# Antibody loops on the helices of MobC

Target, the plasmid mobilization relaxosome protein MobC from Eubacteriales: MSEYFRRMLTSSEVKTIPLEVLRDVQKQVRGVGRNVNQIAKLAHISGNVPREALAQLAAEQEKIEEQLERLM

Starting antibody Fv: VH: QVQLQESGPGLVKPSQTLSLSCTVSGGSMNSDLYLWSWIRQYPGKGLEWIGYIRSSGFTKYNPSLKSRITISQHTSENQFSLKLNSVTVADTAVYYCARLAVLIYGRYTADIWGQGTMVTVSS VL: QSVLTQPPSASGSPGQSVTISCTGTSSDVEDYDYVSWYQHHPGKAPKLIISEDSKRASGVPDRFSGSKSGNTASLTVSGLQAEDEAEYYCSSSERRRPVVFGGGTKLTVL

Predicted starting complex, target first:
């Protein structure tokens, strides 16, 4: 009985993240992406940016944002 | 090289579900660098993005249509599909499938388009 | 919220240059980075001609050029030819809509 209750309470508390915290993390993730874009823009002017590497980074960052959206 | 081809019925009655398929040839749908998208063009008007699906199965839909849209991936057949529920005459358009390339965080371009298929919604 | 405004039409004579504008309404200038341009002949697939504000797609002649200043992107078609007669669309991205299209410009070659 107590072991079952302890596991339920612990699992419930771990899965209950305040929406405001998730929105703050989402804002920070978007900020990182925007900062990377600004750096890429400063470096890019002549087309010498490693385009495929930047696209891969963007895709990975978008996957993080997608996982955050699933939690929200 | 990579080519997209739409298929599906050209005539759909009001209140029914519009179903379209897009076949991808000359390439795989497995890359994280591409989004598989539907876009439509109204008669005599501009283009509207409908939604996309990623290789992971994650979907994103135009907020104006999202309650009526389902986009699915059929990886073994190298296809993806659109279902649009409860159609009206306002859904009459040329429907395109398109590949969106991820350029940088939050920026995309539609670098490959299908030929388009005309869908008319009428009694 | 983001709206991309294009003139509904543009025209020029063979051999001349025509510039088509695409102006956004967002105050965030970064919303207009990486503008794309598409050429669309009725009855055919739209074709990407410019991406990343100014990068020509593979196989696109260098008489097509793109530029951007602030919230306005421009497509310039120089050495105008009959086959350039088409509809031209710009696009940008926003958080809720990865591709937002302008209203389109019908280019007529006189």
């Amino acid at each position: 009985m107590s072991e079952y209750f302890r596991r339920m309470l612990t699992s419930s508390e771990v899965k209950t993240i305040p929406l405001e915290v998730l929105r703050d993390v989402q804002k920070q993730v978007r900020g990182v992406g925007r900062n990377v874009n600004q750096i890429a823009k400063l470096a890019h002017i002549s087309g010498n940016v490693p385009r495929e590497a930047l696209a891969q980074l963007a895709a990975e960052q978008e996957k993080i944002e997608e996982q955050l959206e699933r939690l929200m | 090289q990579v080519q997209l081809q739409e298929s599906g019925p050209g005539l759909v009655k009001p209140s029914q579900t519009l179903s379209l398929s897009c076949t991808v040839s000359g390439g795989s749908m497995n890359s994280d660098l591409y989004l598989w998208s539907w876009i439509r063009q109204y008669p005599g008007k501009g283009l509207e993005w409908i939604g996309y699906i990623r290789s992971s199965g994650f979907t994103k839909y135009n907020p104006s249509l999202k309650s009526r849209i389902t986009i699915s991936q059929h990886t073994s057949e190298n296809q993806f599909s659109l279902k649009l529920n409860s159609v009206t005459v306002a859904d009459t358009a040329v429907y395109y499938c398109a590949r969106l390339a991820v350029l940088i965080y939050g920026r995309y371009t539609a670098d490959i388009w299908g030929q388009g298929t005309m869908v008319t919604v009428s009694s | 919220q983001s709206v991309l405004t294009q003139p509904p039409s543009a025209s020029g004579s063979p051999g001349q240059s025509v510039t088509i504008s695409c102006t956004g309404t967002s105050s965030d200038v970064e919303d207009y980075d990486y503008v794309s341009w598409y050429q669309h002949h009725p009855g055919k697939a739209p074709k990407l001609i410019i991406s990343e504000d100014s990068k020509r797609a593979s196989g696109v002649p260098d008489r097509f050029s793109g530029s951007k200043s602030g919230n306005t992107a421009s497509l310039t078609v120089s050495g105008l030819q009959a086959e350039d007669e088409a509809e031209y669309y710009c696009s940008s991205s926003e958080r809720r809509r990865p591709v937002v299209f302008g209203g389109g410009t019908k280019l007529t070659v006189l």

The site was helical, with a largely basic stretch from Arg30 to His44 and a stretch from Arg51 to Glu69 rich in alanine and glutamate. Binder residues carry H: or L: for the heavy or light chain, target residues have no prefix, and numbering is sequential along each chain. All structures and binding outcomes were predicted by computer, not measured.

## CDR-H1 and the edges of the site

The candidate H:Asp32→Asn/H:Ile104→Ala was predicted to bind more strongly than the starting design. H:Asp32 had formed a salt bridge with Lys63, whereas the neutral asparagine lay against Ala55 and hydrogen-bonded to Gln56. H:Ile104 had rested on Asn37, which the alanine only grazed. The pose shifted, bringing H:Leu33 onto Arg51 and Glu52 and letting H:Tyr52 hydrogen-bond to Glu62. Both edits entered the running best, their separate effects unknown.

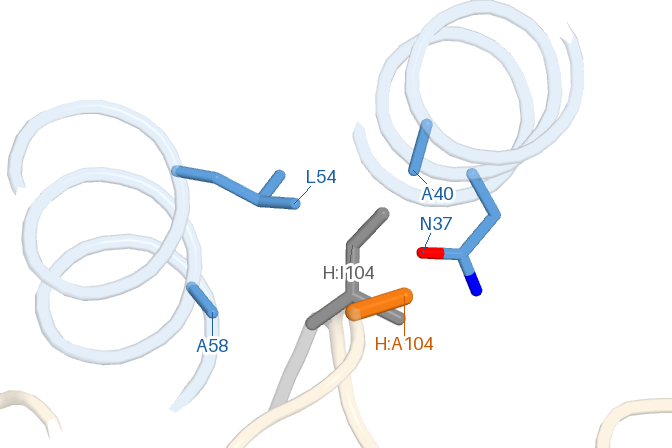
H:Ile104→Ala near Asn37, Ala40, Leu54 and Ala58, with the old side chain gray, the new one orange and the target blue. Dashes in these pictures mark polar contacts in a single prediction; the description keeps to bonds found in a majority of the models.

After H:Ser31→Ile/L:Tyr34→Ser, predicted affinity fell sharply, and no reliable pose emerged. H:Ser31 had only brushed Glu52, but L:Tyr34 had lain against Lys41 and His44 and hydrogen-bonded to the Lys41 backbone. Losing that ring seemed the likelier cause, since serine has far less reach.

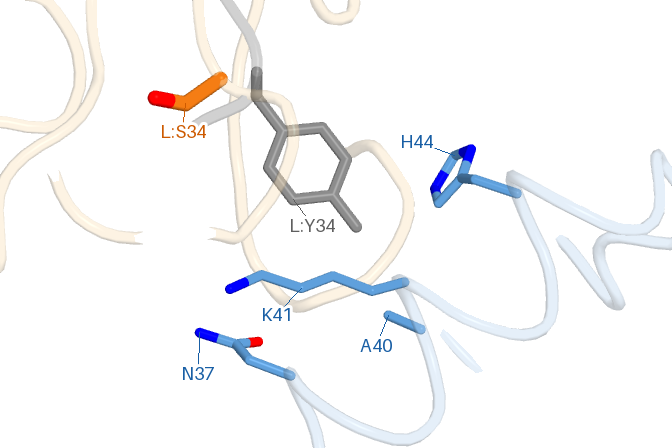
L:Tyr34→Ser laid onto the earlier pose, beside Asn37, Lys41 and His44.

## The first two heavy-chain loops and the glutamates

Following H:Tyr52→Asn/H:Phe58→Lys, modelled affinity decreased relative to the running best. Both CDR-H2 rings had leaned on Glu62, with H:Tyr52 also hydrogen-bonding to it. In a shifted pose, the asparagine made no lasting contact, while the lysine lay on Glu66 and paired with Glu69. The new salt bridge apparently did not repay the loss around Glu62.

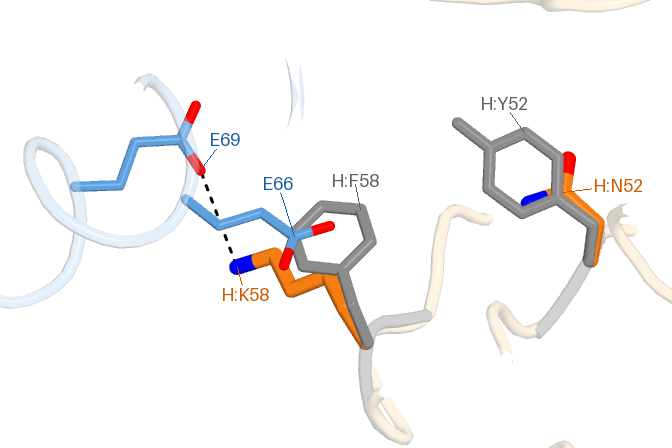
H:Phe58→Lys/H:Tyr52→Asn near Glu66 and Glu69, with the old binder laid onto the new pose.

H:Leu33→Pro/H:Phe58→Val sent computed affinity far down. Proline, which constrains a loop's backbone, kept neither of the leucine's contacts with Arg51 and Glu52. Valine touched Glu66 and Arg70 but left Glu62. The pose moved, and H:Asn32 and H:Tyr52 lost their hydrogen bonds.

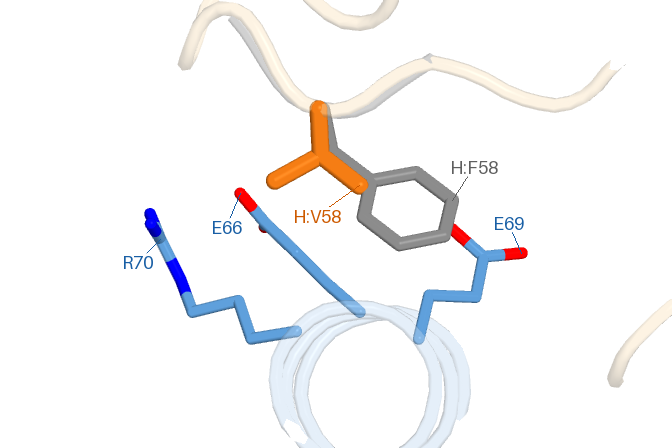
H:Phe58→Val near Glu66, Glu69 and Arg70, with the old binder laid onto the new pose.

Binding after H:Phe58→Asp/H:Ala104→Tyr/H:Tyr105→Trp was predicted to be much weaker, with no dependable pose. Aspartate put negative charge where a ring had met Glu62 and Glu66. The other edits enlarged the CDR-H3 tip, where H:Tyr105 had fitted against Gly33, Ala58, Gln61 and Glu62. Repulsion and crowding were both plausible.

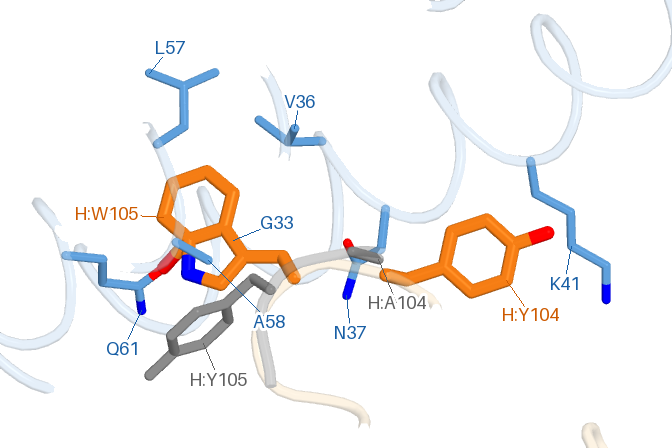
H:Tyr105→Trp/H:Ala104→Tyr among Gly33, Asn37, Ala58 and Gln61.

Under H:Leu33→Trp alone, modelled binding was impaired. Leucine had touched Arg51 and Glu52, but the larger indole kept only Arg51, and L:Tyr34 lost its hydrogen bond to the Lys41 backbone. The extra bulk probably disturbed how the Fv sat.

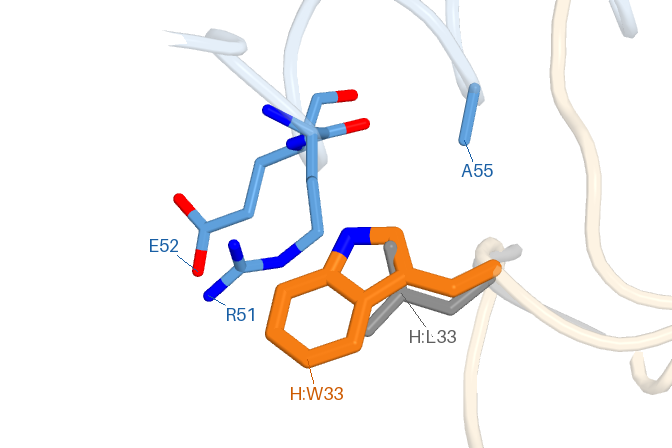
H:Leu33→Trp beside Arg51, Glu52 and Ala55.

## The light chain at Lys41 and His44

The candidate H:Arg107→Lys/L:Tyr34→Lys was predicted to bind far more weakly than the running best. Either side chain at H:107 merely skimmed Asn37. L:Lys34, however, gave up the tyrosine's hold on Lys41 and scarcely reached His44, which also lost a hydrogen bond from the H:Leu103 backbone. A flexible cation seemed a poor substitute for a ring on this basic patch.

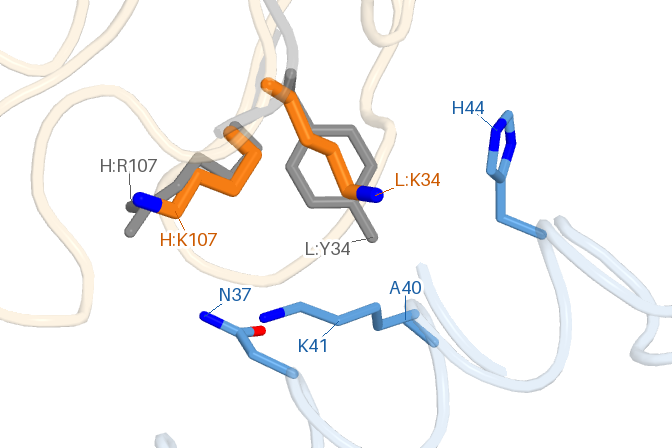
L:Tyr34→Lys/H:Arg107→Lys near Asn37, Lys41 and His44.

After L:Asp33→His/L:Glu52→Tyr, expected affinity was reduced. L:Asp33 had paired with Lys41, and L:Glu52 had hydrogen-bonded to His44. As the pose shifted, the histidine lost touch with the target and the tyrosine settled on Arg51. This suggested that the basic surface favored acidic partners.

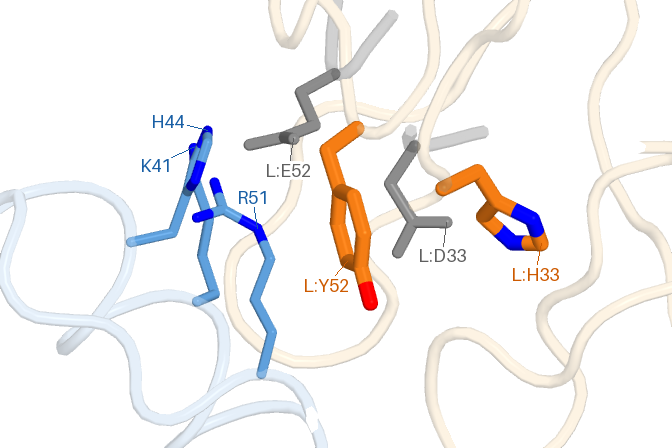
L:Glu52→Tyr/L:Asp33→His near Lys41, His44 and Arg51.

## CDR-H3 and its neighbors around Glu62

Following H:Val102→Arg/H:Tyr105→Phe/H:Gly106→His, predicted affinity increased. Valine had touched Ala55, whereas arginine stretched across Ala58 and Ala59 to a salt bridge with Glu62. H:His106 added hydrogen bonds to Glu62, through its backbone, and to Glu65, where glycine had made no lasting contact. H:Phe105 kept most of the tyrosine's contacts, including the backbone hydrogen bond to Asn37, and reached Arg30.

The pose shifted, returning H:Leu33 to Ala55 and moving H:Asn32 onto Ala59. Fuller pairing of the glutamates was a plausible explanation, though no edit was isolated. All three were carried forward.

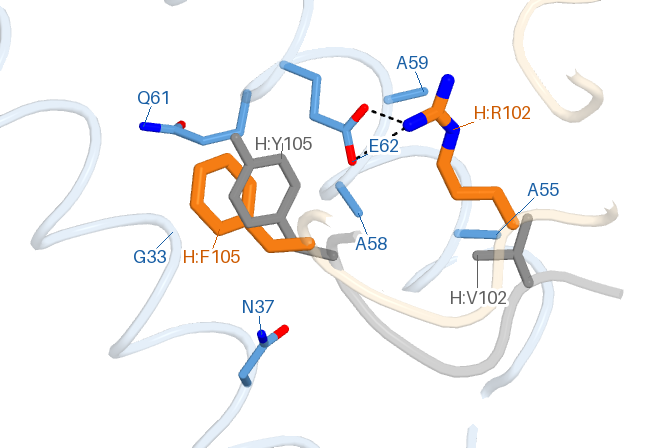
H:Tyr105→Phe/H:Val102→Arg among Gly33, Asn37, Ala58, Ala59 and Glu62.

H:Phe58→Leu/H:Tyr108→Arg pushed computed affinity steeply down and left no trustworthy pose. H:Phe58 had rested on Glu66, and H:Tyr108 had lain against Glu62 and hydrogen-bonded to it. Arginine might seem suited to a glutamate, but H:Arg54 and H:Arg102 were already nearby, so another cation may have been excessive.

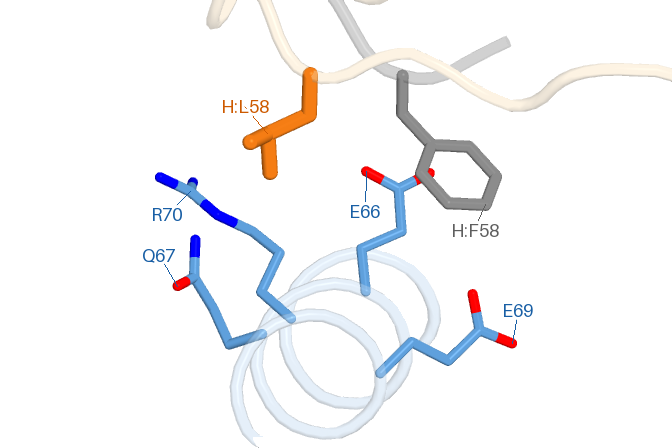
H:Phe58→Leu near Glu66, Gln67, Glu69 and Arg70.

Binding after H:Arg102→Trp/H:Ala104→Arg/L:Ser54→Glu was modelled as much weaker. In a shifted pose, tryptophan spread over Arg51, Leu54, Ala55 and Ala58, but the arginine's salt bridge to Glu62 was gone. H:Arg104 pressed on Asn37 and brought positive charge near Lys41. L:54 stayed out of contact. Broader packing apparently could not offset poorer charge matching.

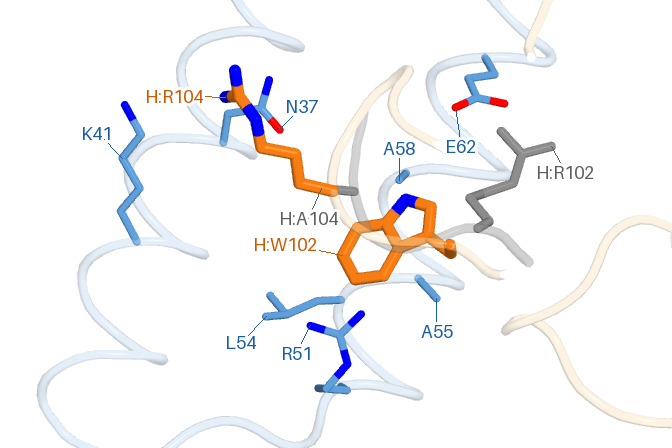
H:Arg102→Trp/H:Ala104→Arg among Asn37, Lys41, Arg51, Ala55 and Glu62.

Under H:Asn32→Thr/H:Ala104→Gly/H:Tyr108→Trp, predicted binding was roughly preserved. Threonine loosened the contact with Ala59, glycine stayed as peripheral as alanine, and tryptophan lost the hydrogen bond to Glu62. New packing by H:His106 on Glu65 and L:Tyr34 on Lys41 may have compensated. The edits were not kept.

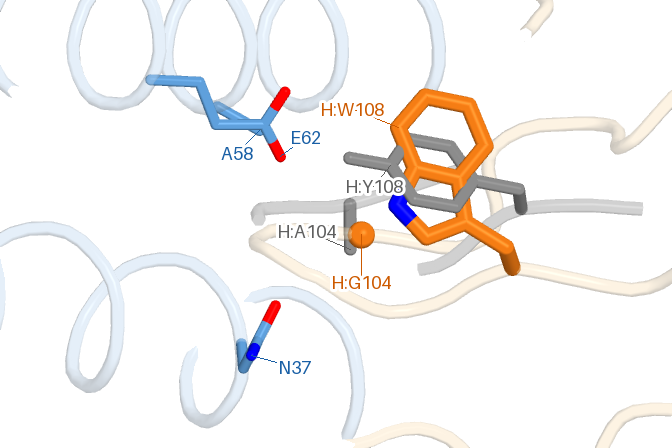
H:Ala104→Gly/H:Tyr108→Trp near Asn37, Ala58 and Glu62.

The candidate H:Phe58→Trp/H:Tyr108→His was expected to bind far more weakly than the running best. Tryptophan extended beyond Glu66 to Gln67 and Arg70, while histidine hardly reached Glu62. The pose shifted, taking H:Phe105 off Arg30 and breaking the hydrogen bond from H:Ser56 to Glu66. Because the preceding candidate had tolerated losing the H:Tyr108 hydrogen bond, suspicion leaned toward H:Trp58.

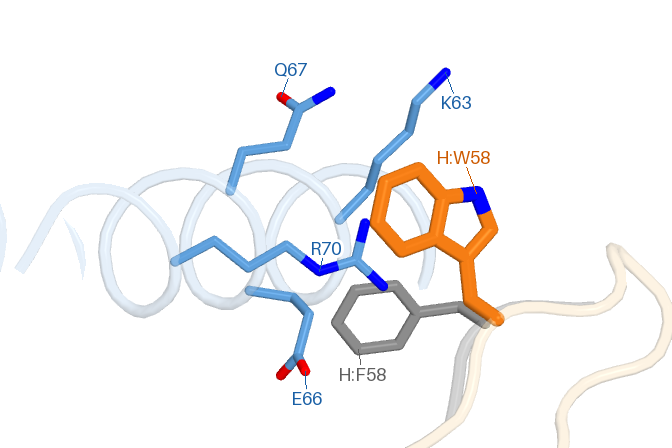
H:Phe58→Trp near Glu66, Gln67 and Arg70, with the old binder laid onto the new pose.

## CDR-L2 at Arg51 and the CDR-H3 tip

After L:Lys55→Arg, predicted affinity improved. Both side chains lay against Arg51 despite sharing its charge, so the contacts did not explain the gain. Flat guanidinium groups can stack, which was one possibility. The edit joined the running best.

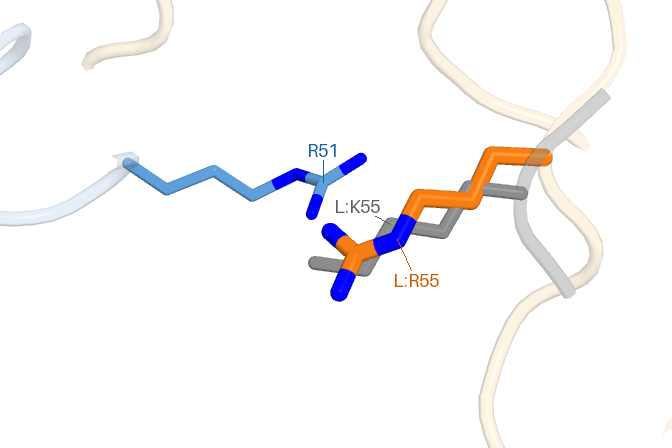
L:Lys55→Arg beside Arg51.

Following H:Leu33→Arg/H:Phe105→Tyr/L:Glu52→Lys, modelled affinity decreased greatly, and the Fv took a different pose. H:Arg33 lost the leucine's packing on Ala55 and Gln56, and L:Lys52 lost the glutamate's contact with His44 and salt bridge to Arg51. H:Tyr105 ended up on Glu65, Leu68 and Glu69. Tyrosine had occupied the original site before, making the two new cations likelier causes.

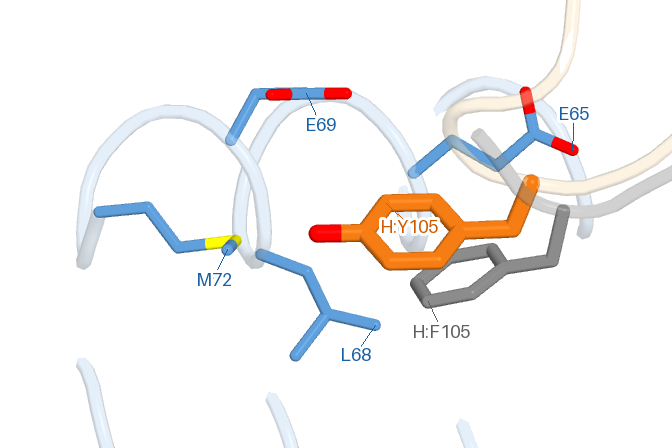
H:Phe105→Tyr near Glu65, Leu68 and Glu69, with the old binder laid onto the new pose.

H:Phe105→Ser left computed affinity about level and was not adopted. Serine gave up the ring's packing on Arg30 and Glu62, but kept Gly33 and the backbone hydrogen bond to Asn37, and hydrogen-bonded to Gln61. The ring therefore appeared dispensable, perhaps because a polar contact replaced it.

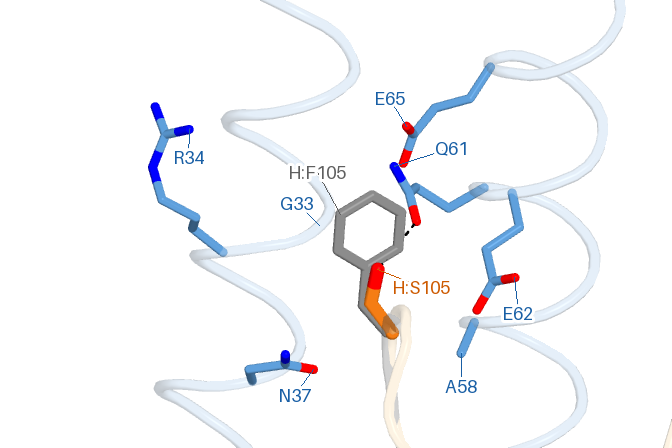
H:Phe105→Ser among Gly33, Asn37, Gln61 and Glu62.

Binding after H:Phe105→Ala/L:Asp33→Gly/L:Arg55→Tyr was predicted to be much weaker. Alanine retained only the backbone bond to Asn37, lacking both a ring and serine's hydroxyl. Glycine removed the salt bridge to Lys41, while tyrosine still lay on Arg51. L:Tyr34 traded its His44 hydrogen bond for one to the Asn37 backbone. The blame could not be apportioned.

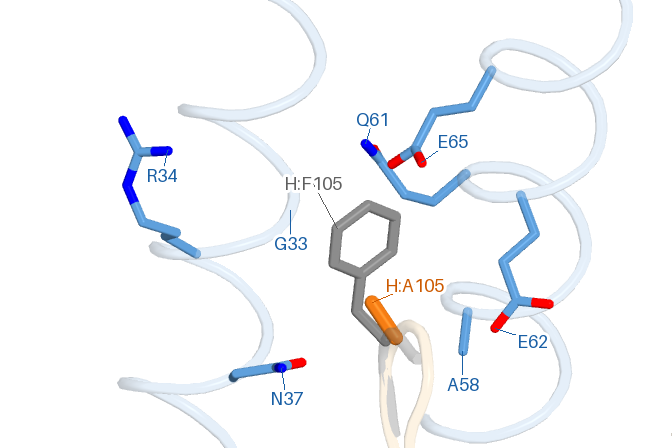
H:Phe105→Ala among Gly33, Asn37, Gln61 and Glu62.

Under H:Asn32→Asp/H:Phe105→Tyr/H:His106→Gly, which restored three starting residues, modelled binding was severely impaired. Aspartate regained Lys63 but sat near the like-charged Glu60. Tyrosine hydrogen-bonded to Glu65, but glycine lost all the histidine's contacts with Glu62 and Glu65, and L:Tyr34 left His44. This supported keeping H:Asn32 and H:His106 without separating their contributions.

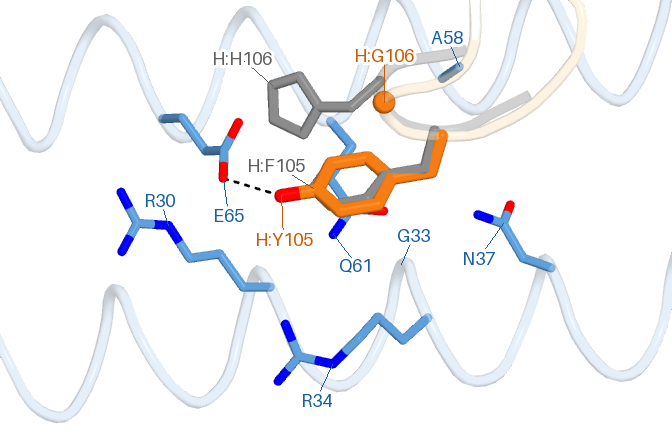
H:Phe105→Tyr/H:His106→Gly near Arg30, Asn37, Gln61 and Glu65.

## The whole interface

The best design carried H:Asp32→Asn/H:Val102→Arg/H:Ile104→Ala/H:Tyr105→Phe/H:Gly106→His/L:Lys55→Arg. It had a confidently modelled interface and was predicted to bind far more strongly than the start.

Final sequence: VH: QVQLQESGPGLVKPSQTLSLSCTVSGGSMNSNLYLWSWIRQYPGKGLEWIGYIRSSGFTKYNPSLKSRITISQHTSENQFSLKLNSVTVADTAVYYCARLARLAFHRYTADIWGQGTMVTVSS VL: QSVLTQPPSASGSPGQSVTISCTGTSSDVEDYDYVSWYQHHPGKAPKLIISEDSRRASGVPDRFSGSKSGNTASLTVSGLQAEDEAEYYCSSSERRRPVVFGGGTKLTVL

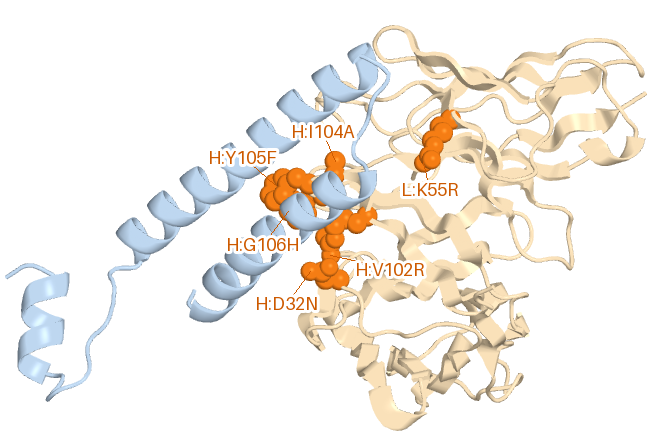
The final complex, with the target pale blue, the binder pale orange and side chains that differ from the start as orange spheres.

The predictions favored cations and hydrogen-bond donors facing the target's glutamates. Glu62 was the hub, met by H:Arg54, H:Arg102, H:His106 and H:Tyr108. H:His106 also engaged Glu65, while H:Arg54, H:Ser56 and H:Phe58 covered Glu66. On the basic side, they favored the acids L:Asp33 and L:Glu52 opposite Lys41 and Arg51, the ring of L:Tyr34 on His44, and arginine over lysine at L:55.

Between these patches, the preference was for leucine at H:33 against Ala55 and Gln56, a neutral residue at H:32 and a small one at H:104. Phenylalanine and serine both served at H:105, each with a backbone hydrogen bond to Asn37.

The predictions argued against bulk at H:104, tryptophan at H:33, new cations beside Lys41, removal of the light-chain acids, and replacement of H:Phe58 or L:Tyr34. Most of these cautions came from combined edits, so they apply less certainly to any single position.